The target was a DUF1311 domain-containing protein from Luteibacter anthropi, and the site was a largely helical surface mixing nonpolar and charged side chains.

Target sequence: MWCKSISAVLLFTTILNSSVALAKQSSADRPAEIGLRLSYQECINASGGVNPAMRDCMSVEFAFQDERLNAVYKKLMGTLVAEEKQLLRNEERSWIRHKDAACSAGDEPGQTDEVTAYDCVVIETARRAQELEHRIGK

Starting minibinder, 73 residues: MALKKVKKLAKELQKNPSSEIFKAFKKRVKYIKKNGSPKEIKELIKILKQLAKAAVSPLLALQLKQLIKKAEQ

Structure prediction before any mutation:
Amino acid sequence: MWCKSISAVLLFTTILNSSVALAKQSSADRPAEIGLRLSYQECINASGGVNPAMRDCMSVEFAFQDERLNAVYKKLMGTLVAEEKQLLRNEERSWIRHKDAACSAGDEPGQTDEVTAYDCVVIETARRAQELEHRIGK
Amino acid sequence: MALKKVKKLAKELQKNPSSEIFKAFKKRVKYIKKNGSPKEIKELIKILKQLAKAAVSPLLALQLKQLIKKAEQ
């Protein structure tokens, strides 16, 4: 799980995807490219769009991605000197504010709004974990 | 133009697949399905398929599959 190895793999994967998607697509972020598990994709597909079933899928995947993020955050912290640790703490607080704002369900949310917000949290957590993993070994 | 707005919202959905953006996108898709020419509906379905294939969110991909099914009826 070294940042250098992960970055090289992701760059290679992005280059291959860019060759296929060079037809003006800047983002080919398929679920696996940010570390979303196949089991999450299969769970959502099997739900048939039923909100409680989708929420259950999201709960399971969130638990995985949250643990992934916490583990890499702790590991990255262990590589930093005191001033850099404080900068990372501030950065993480800013990321939490970004996530909460971006993934808001709105003022009067229905069940569909709530599951969409939850999916947003799963995606943002996976992307943040990947971002920190890429920084390991810099 | 109706398809131009759909393309703009599709780009926004790839960056930030929020419920608010998807609701606006869905309204636009339904409007084109109801009021569009056969050529416009065919192009809409192509856009939906391209977006579904590129989606990072499994939820968004599922939602788009459902819209494609309705648009093809």

In the starting complex, binder P58, L59 and L62 of helix 4 covered a nonpolar patch that included target Y40, I44, M54 and M58. The preceding loop reached target I34 and D119, and binder helix 2 met target D113 and T116. All structures and outcomes here came from computational prediction, and no affinity was measured. Each trial modified the running best, and its substitutions were carried forward only if it ranked higher.

Trial 1 introduced V56Q in the loop before helix 4, where valine had rested against target I34. The variant ranked higher and became the running best. Glutamine kept the I34 contact and hydrogen-bonded to target R127, which also gained a bond to the backbone of binder Q14. Its methylene groups probably replaced the packing of valine while its amide served the arginine.

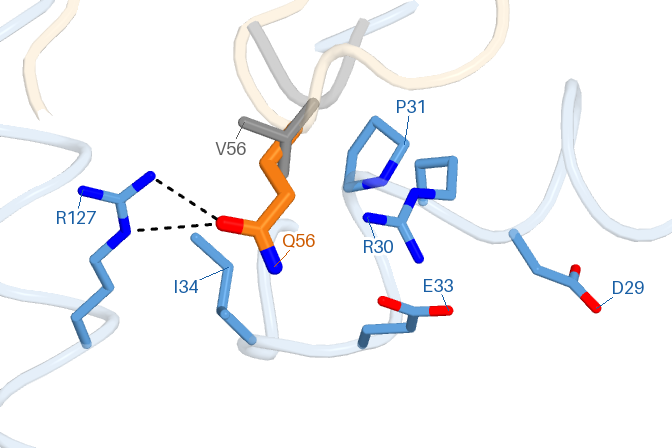
V56Q near target E33, I34 and R127, with the old side chain in gray, the new one in orange and target residues in blue. Each close-up shows one of several predicted models, with close polar atoms joined by dashes; some don't hold up in repeat predictions, and the text doesn't count them.

Trial 2 made K23R in helix 2, replacing a lysine salt-bridged to target D113. The substitution was predicted to be neutral. Arginine formed the same bridge, suggesting that either positive group sufficed.

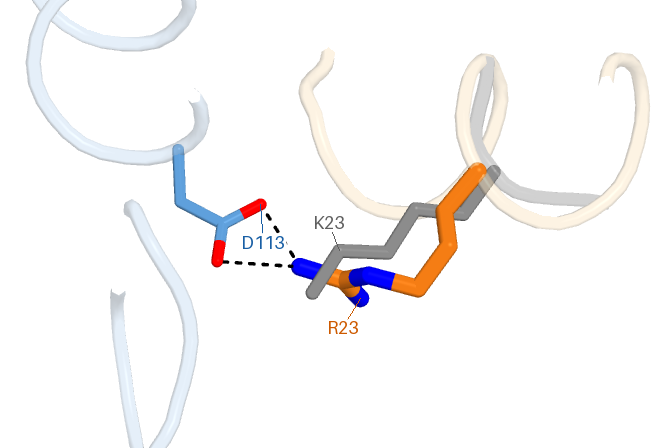
K23R beside target D113.

In trial 3, N16S shortened a loop residue that only grazed target A102 and C120. The rank was essentially unchanged. Serine made similarly marginal contacts, now extending to target E124 and R127, and new packing of binder P17 against target C120 brought no evident net gain.

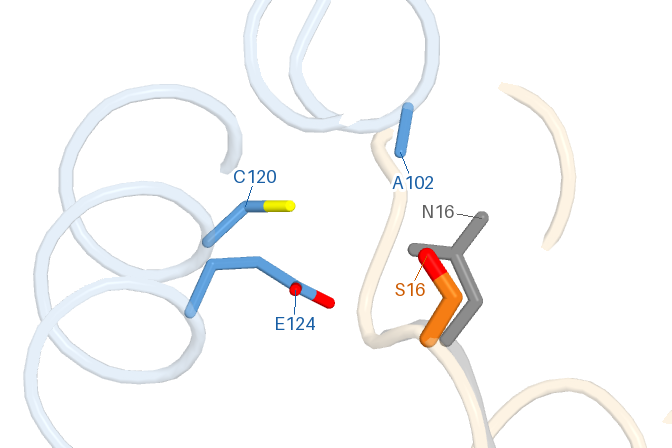
N16S with target A102, C120 and E124.

Trial 4 combined P58Y+Q66E in helix 4. The proline had lain against target P31, Y40, Q41 and I44, whereas the glutamine skimmed G48 and G49. The pair ranked lower. Tyrosine kept the partners of proline and added target L36, but E66 had no stable contact. Binder Q56 left target I34, and the backbones of binder Q14 and K15 lost their hydrogen bonds to target R127. The larger ring may have disturbed the fit, although neither substitution was tested alone.

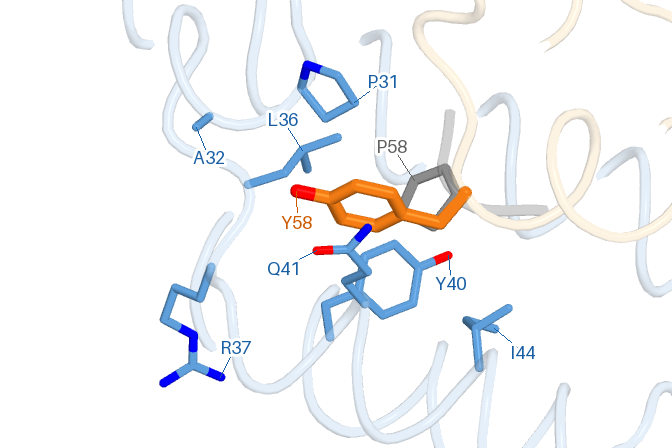
P58Y among target P31, L36, Y40, Q41 and I44.

Trial 5, A55G, removed the methyl group of a loop residue in faint contact with target R30 and P31. It was predicted to weaken binding. The contacts stayed the same and offered no explanation, though glycine may have made the loop too flexible.

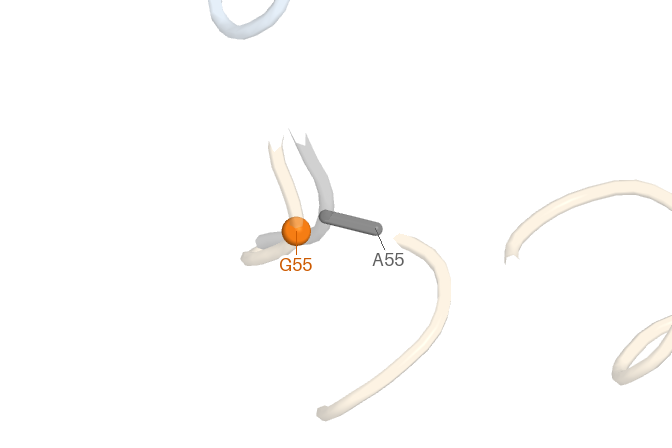
A55G, with no target residue near enough to be drawn.

Trial 6 paired K53F+A55I. The lysine, in helix 3, had brushed target S27 and R30, and the alanine R30 and P31. This design ranked about level with the running best. Phenylalanine settled against target S26 and S27, while isoleucine scarcely reached R30. Binder P17 gained packing on target C120 and I123, and binder Q56 a hydrogen bond to target E33, so additional contacts did not guarantee a higher rank.

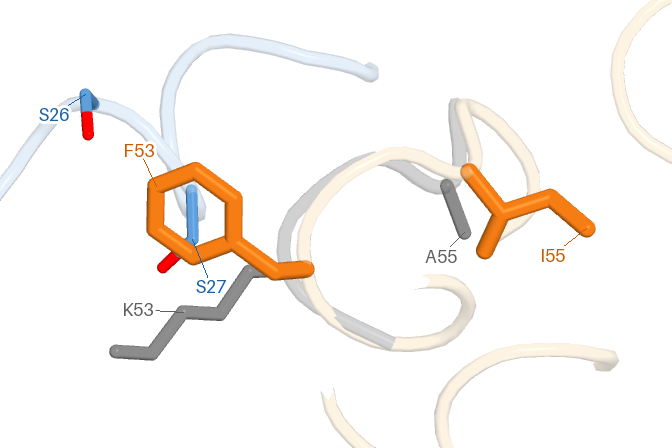
K53F+A55I with target S26 and S27.

In trial 7, S19P replaced a helix 2 serine that hydrogen-bonded to target D113 and leaned on T116. The substitution was predicted to be beneficial and was retained. Proline gave up that bond but nestled against target C103, S104, A105, T116 and A117. Hydrogen bonds also appeared from binder Q56 to target E33 and from binder Q63 to target T116. The compact ring probably filled this surface better, and its restricted backbone may have steadied the start of the helix.

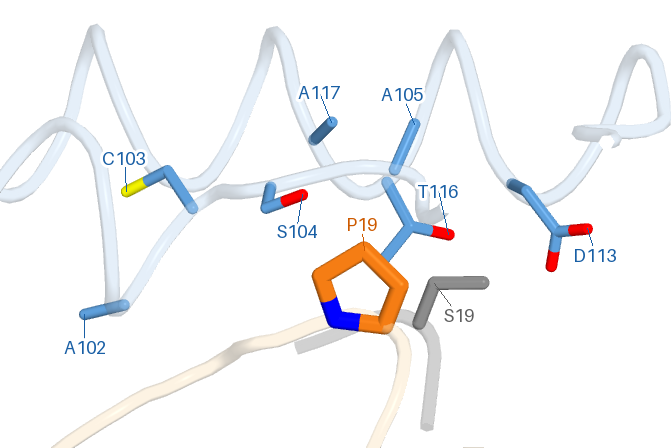
S19P against target C103, S104, A105, D113, T116 and A117.

Trial 8, P19G+R28L, changed that proline together with a helix 2 arginine that had no persistent target contact. The variant ranked far worse. Glycine kept only a slight touch on target T116, the bond from binder Q63 to T116 disappeared, and binder L28 remained unengaged. Loss of the ring's packing and rigidity was the likelier cause, but an effect of R28L on the fold could not be excluded.

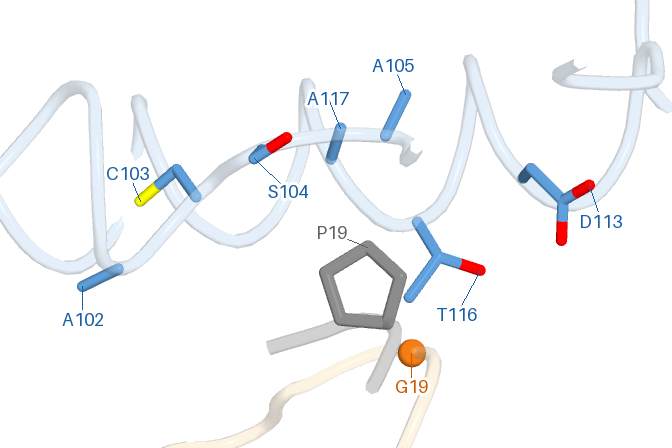
P19G with target C103, S104, A105, T116 and A117.

Trial 9 placed S57Y in the loop before helix 4, where serine hydrogen-bonded to target D119 and abutted I123. It was predicted to be deleterious. The binder shifted, with tyrosine lying against target P31, L36 and I123 and bonding to R127 and the D29 backbone. Despite some gains elsewhere, the D119 bond was gone, and binder Q56 lost its contacts with target E33, I34 and R127. The ring apparently needed more room than the original arrangement allowed.

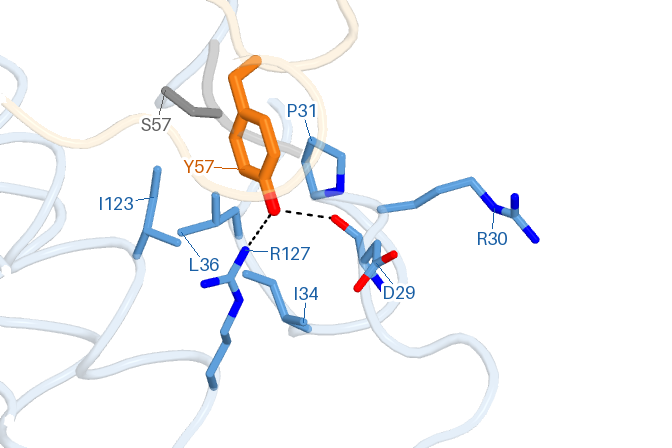
S57Y among target D29, P31, L36, I123 and R127.

Trial 10 introduced Q63R+Q66E in helix 4, where Q63 hydrogen-bonded to target T116 and Q66 lay at the fringe of target G49. The design ranked far lower. The binder could not be placed with confidence, so no new contacts could be assigned. Losing the T116 bond or adding charges may have been responsible. Q66E had also been part of the lower-ranked pair in trial 4, but its own effect remained unresolved.

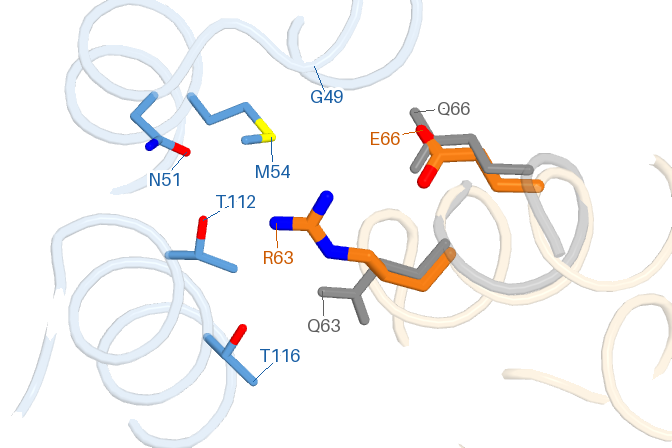
Q63R+Q66E with target G49, N51, M54, T112 and T116.

In trial 11, K53E reversed the charge of a helix 3 residue that scarcely met target R30. The change was predicted to be neutral. Glutamate only skimmed target S27 and R30 and formed no salt bridge, consistent with a peripheral position where charge mattered little.

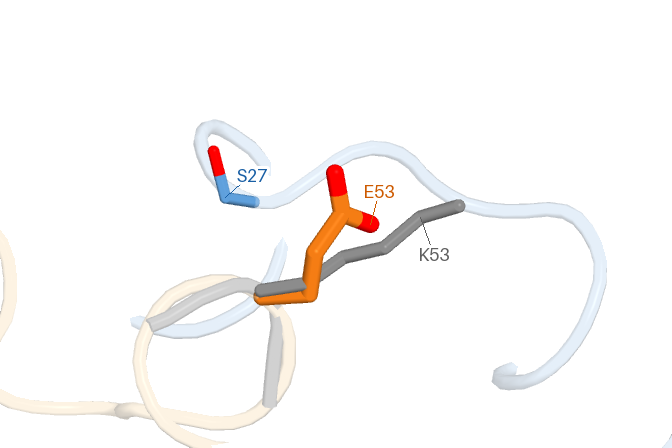
K53E near target S27, with the old binder superimposed on the new pose.

Trial 12 combined P19D+L59M. The proline had covered target C103 to A105, T116 and A117, and the helix 4 leucine had sat against target M54, M58 and D119. Together the substitutions were predicted to weaken binding. Aspartate lay against target T112, D113 and T116, bringing its negative charge close to that of D113. Methionine kept the partners of leucine and added target V115 and T116. Binder L62 and Q66 gained contacts with target G48, while binder K15, Q56 and Q63 lost hydrogen bonds. Repulsion and lost proline packing were plausible causes, but the effect of methionine could not be separated.

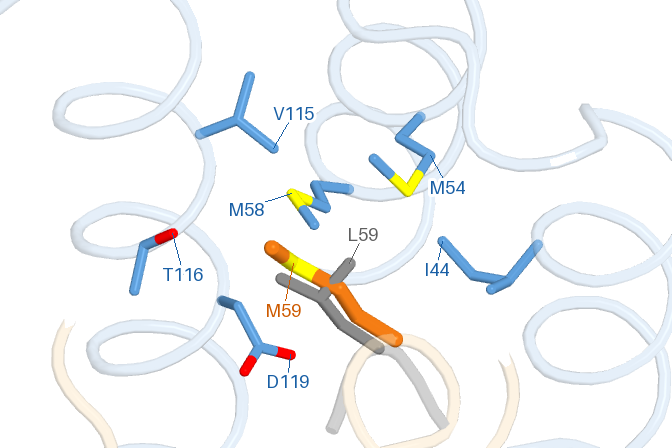
L59M among target M54, M58, V115, T116 and D119.

Trial 13 made E20K at a helix 2 position with no lasting target contact. It ranked better and was carried forward. The lysine only brushed target S104 and G106, but the adjacent binder loop engaged more closely: N16 hydrogen-bonded to target E124, P17 packed against target C120, and S18 bonded to the backbone of target A102. The benefit seemed indirect, perhaps reflecting a better charge match to a target face bearing D113, D119 and E124.

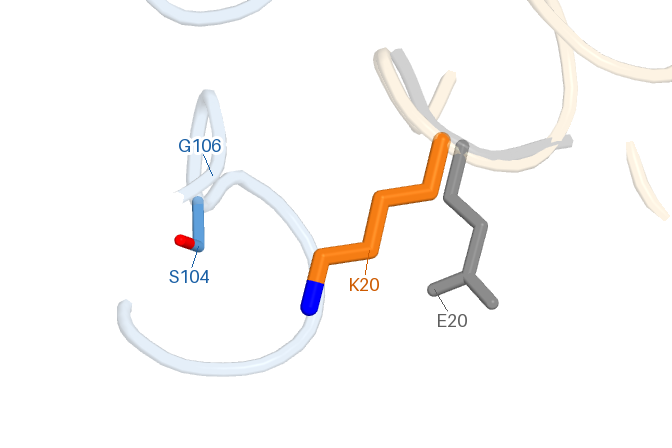
E20K near target S104 and G106.

In trial 14, S18N enlarged the loop serine that bonded to the backbone of target A102. The variant ranked lower. Asparagine made the same bond, so the contacts did not account for the difference. The smaller serine may simply have suited the turn into helix 2.

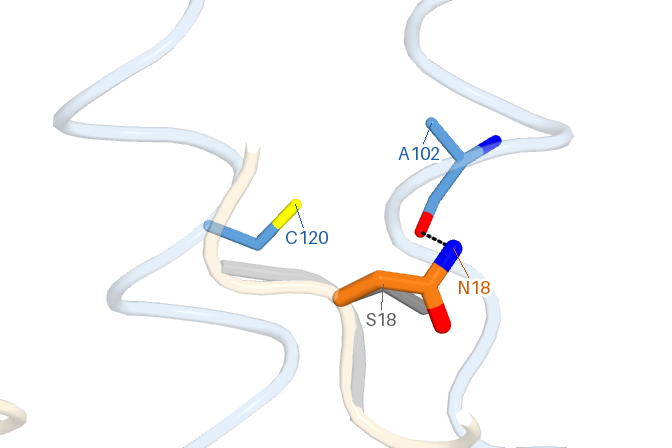
S18N with target A102 and C120.

Trial 15, A54F, altered a helix 3 alanine in light contact with target R30. This substitution was predicted to be deleterious. The ring packed against R30, but binder P17 lost contact with target C120, suggesting that bulk at one edge of the interface disturbed the fit elsewhere.

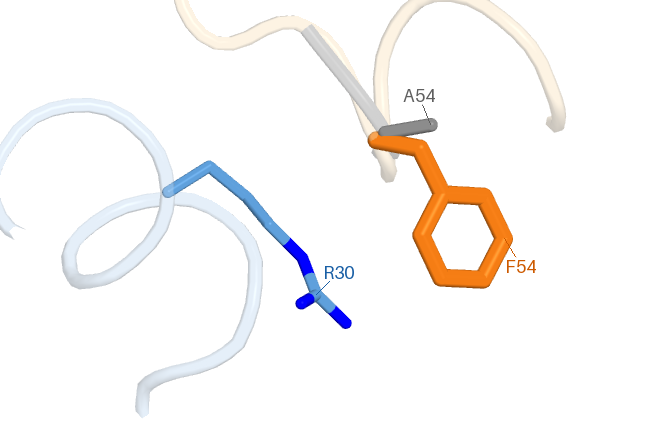
A54F beside target R30.

Trial 16 made P19A, replacing the proline that now contacted target C103, A105, T116, A117 and C120. It ranked worse than the running best. Alanine reached only target D113 and T116, and binder N16 and S18 lost their bonds to target E124 and A102. As a single substitution, it supported the inference that the ring both filled the site and organized the preceding loop.

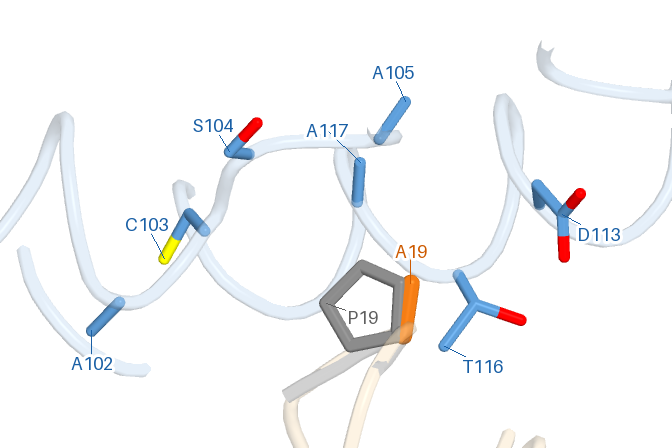
P19A with target C103, A105, D113, T116 and A117.

Trial 17 combined K53A+A61Q. The helix 3 lysine had grazed target Q25, S27 and R30, and the helix 4 alanine had no regular partner on the target. The pair was predicted to strengthen binding and was kept. Binder A53 remained marginal near target R30, whereas binder Q61 hydrogen-bonded to target Q41 and the S27 backbone. These bonds, and the earlier tolerance of position 53, suggested that the longer reach of glutamine helped, although neither substitution was isolated.

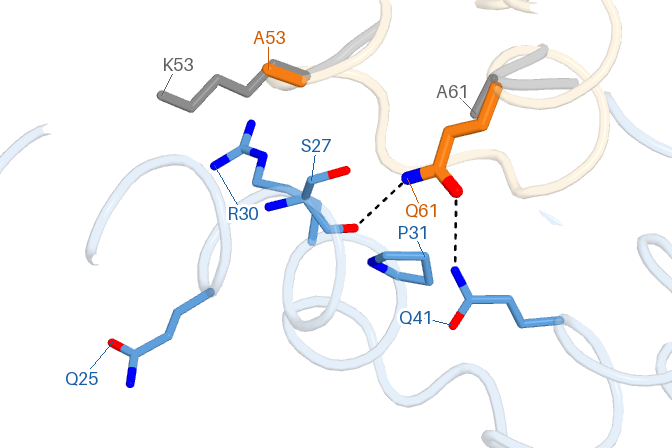
K53A+A61Q with target Q25, S27, R30, P31 and Q41.

The overall best design was that of trial 17, carrying S19P+E20K+K53A+V56Q+A61Q. It ranked far higher than the starting design, and its interface was predicted with confidence.

Final sequence: MALKKVKKLAKELQKNPSPKIFKAFKKRVKYIKKNGSPKEIKELIKILKQLAAAAQSPLLQLQLKQLIKKAEQ

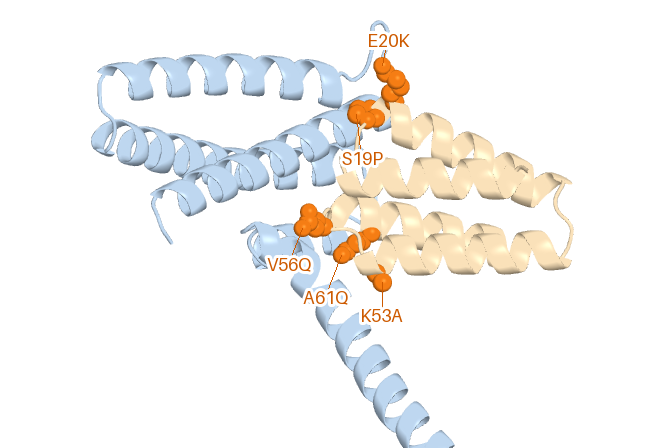
The whole final complex, with the target in pale blue, the binder in pale orange and side chains that differ from the start as orange spheres.

Taken together, the predictions favored compact nonpolar contacts surrounded by hydrogen bonds. The packing came chiefly from binder P19 on target C103, A105, T116, A117 and C120, binder P58 on target P31, Y40, Q41 and I44, and binder L59 on target M54 and M58. Glutamine suited binder position 56, facing target E33 and R127, and in the best design it also linked position 61 to target S27 and Q41 and position 63 to target T116. Serine was preferred over the larger residues tried at binder positions 18 and 57, where it bonded to target A102 and D119, respectively. Either lysine or arginine served at position 23 opposite target D113, and lysine outranked glutamate at position 20. The binder backbone completed the interface, with Q14 and K15 bonding to target R127 and A54 to target R30, while position 53 appeared permissive.

The predictions disfavored replacing the proline at binder position 19, placing glycine at 55, and adding aromatic bulk at 54 or 57. Tyrosine at 58, arginine at 63, glutamate at 66 and an acidic residue beside target D113 also warranted caution, although each was seen only in a paired substitution. New contacts tended not to raise the rank when they displaced hydrogen bonds elsewhere in the interface.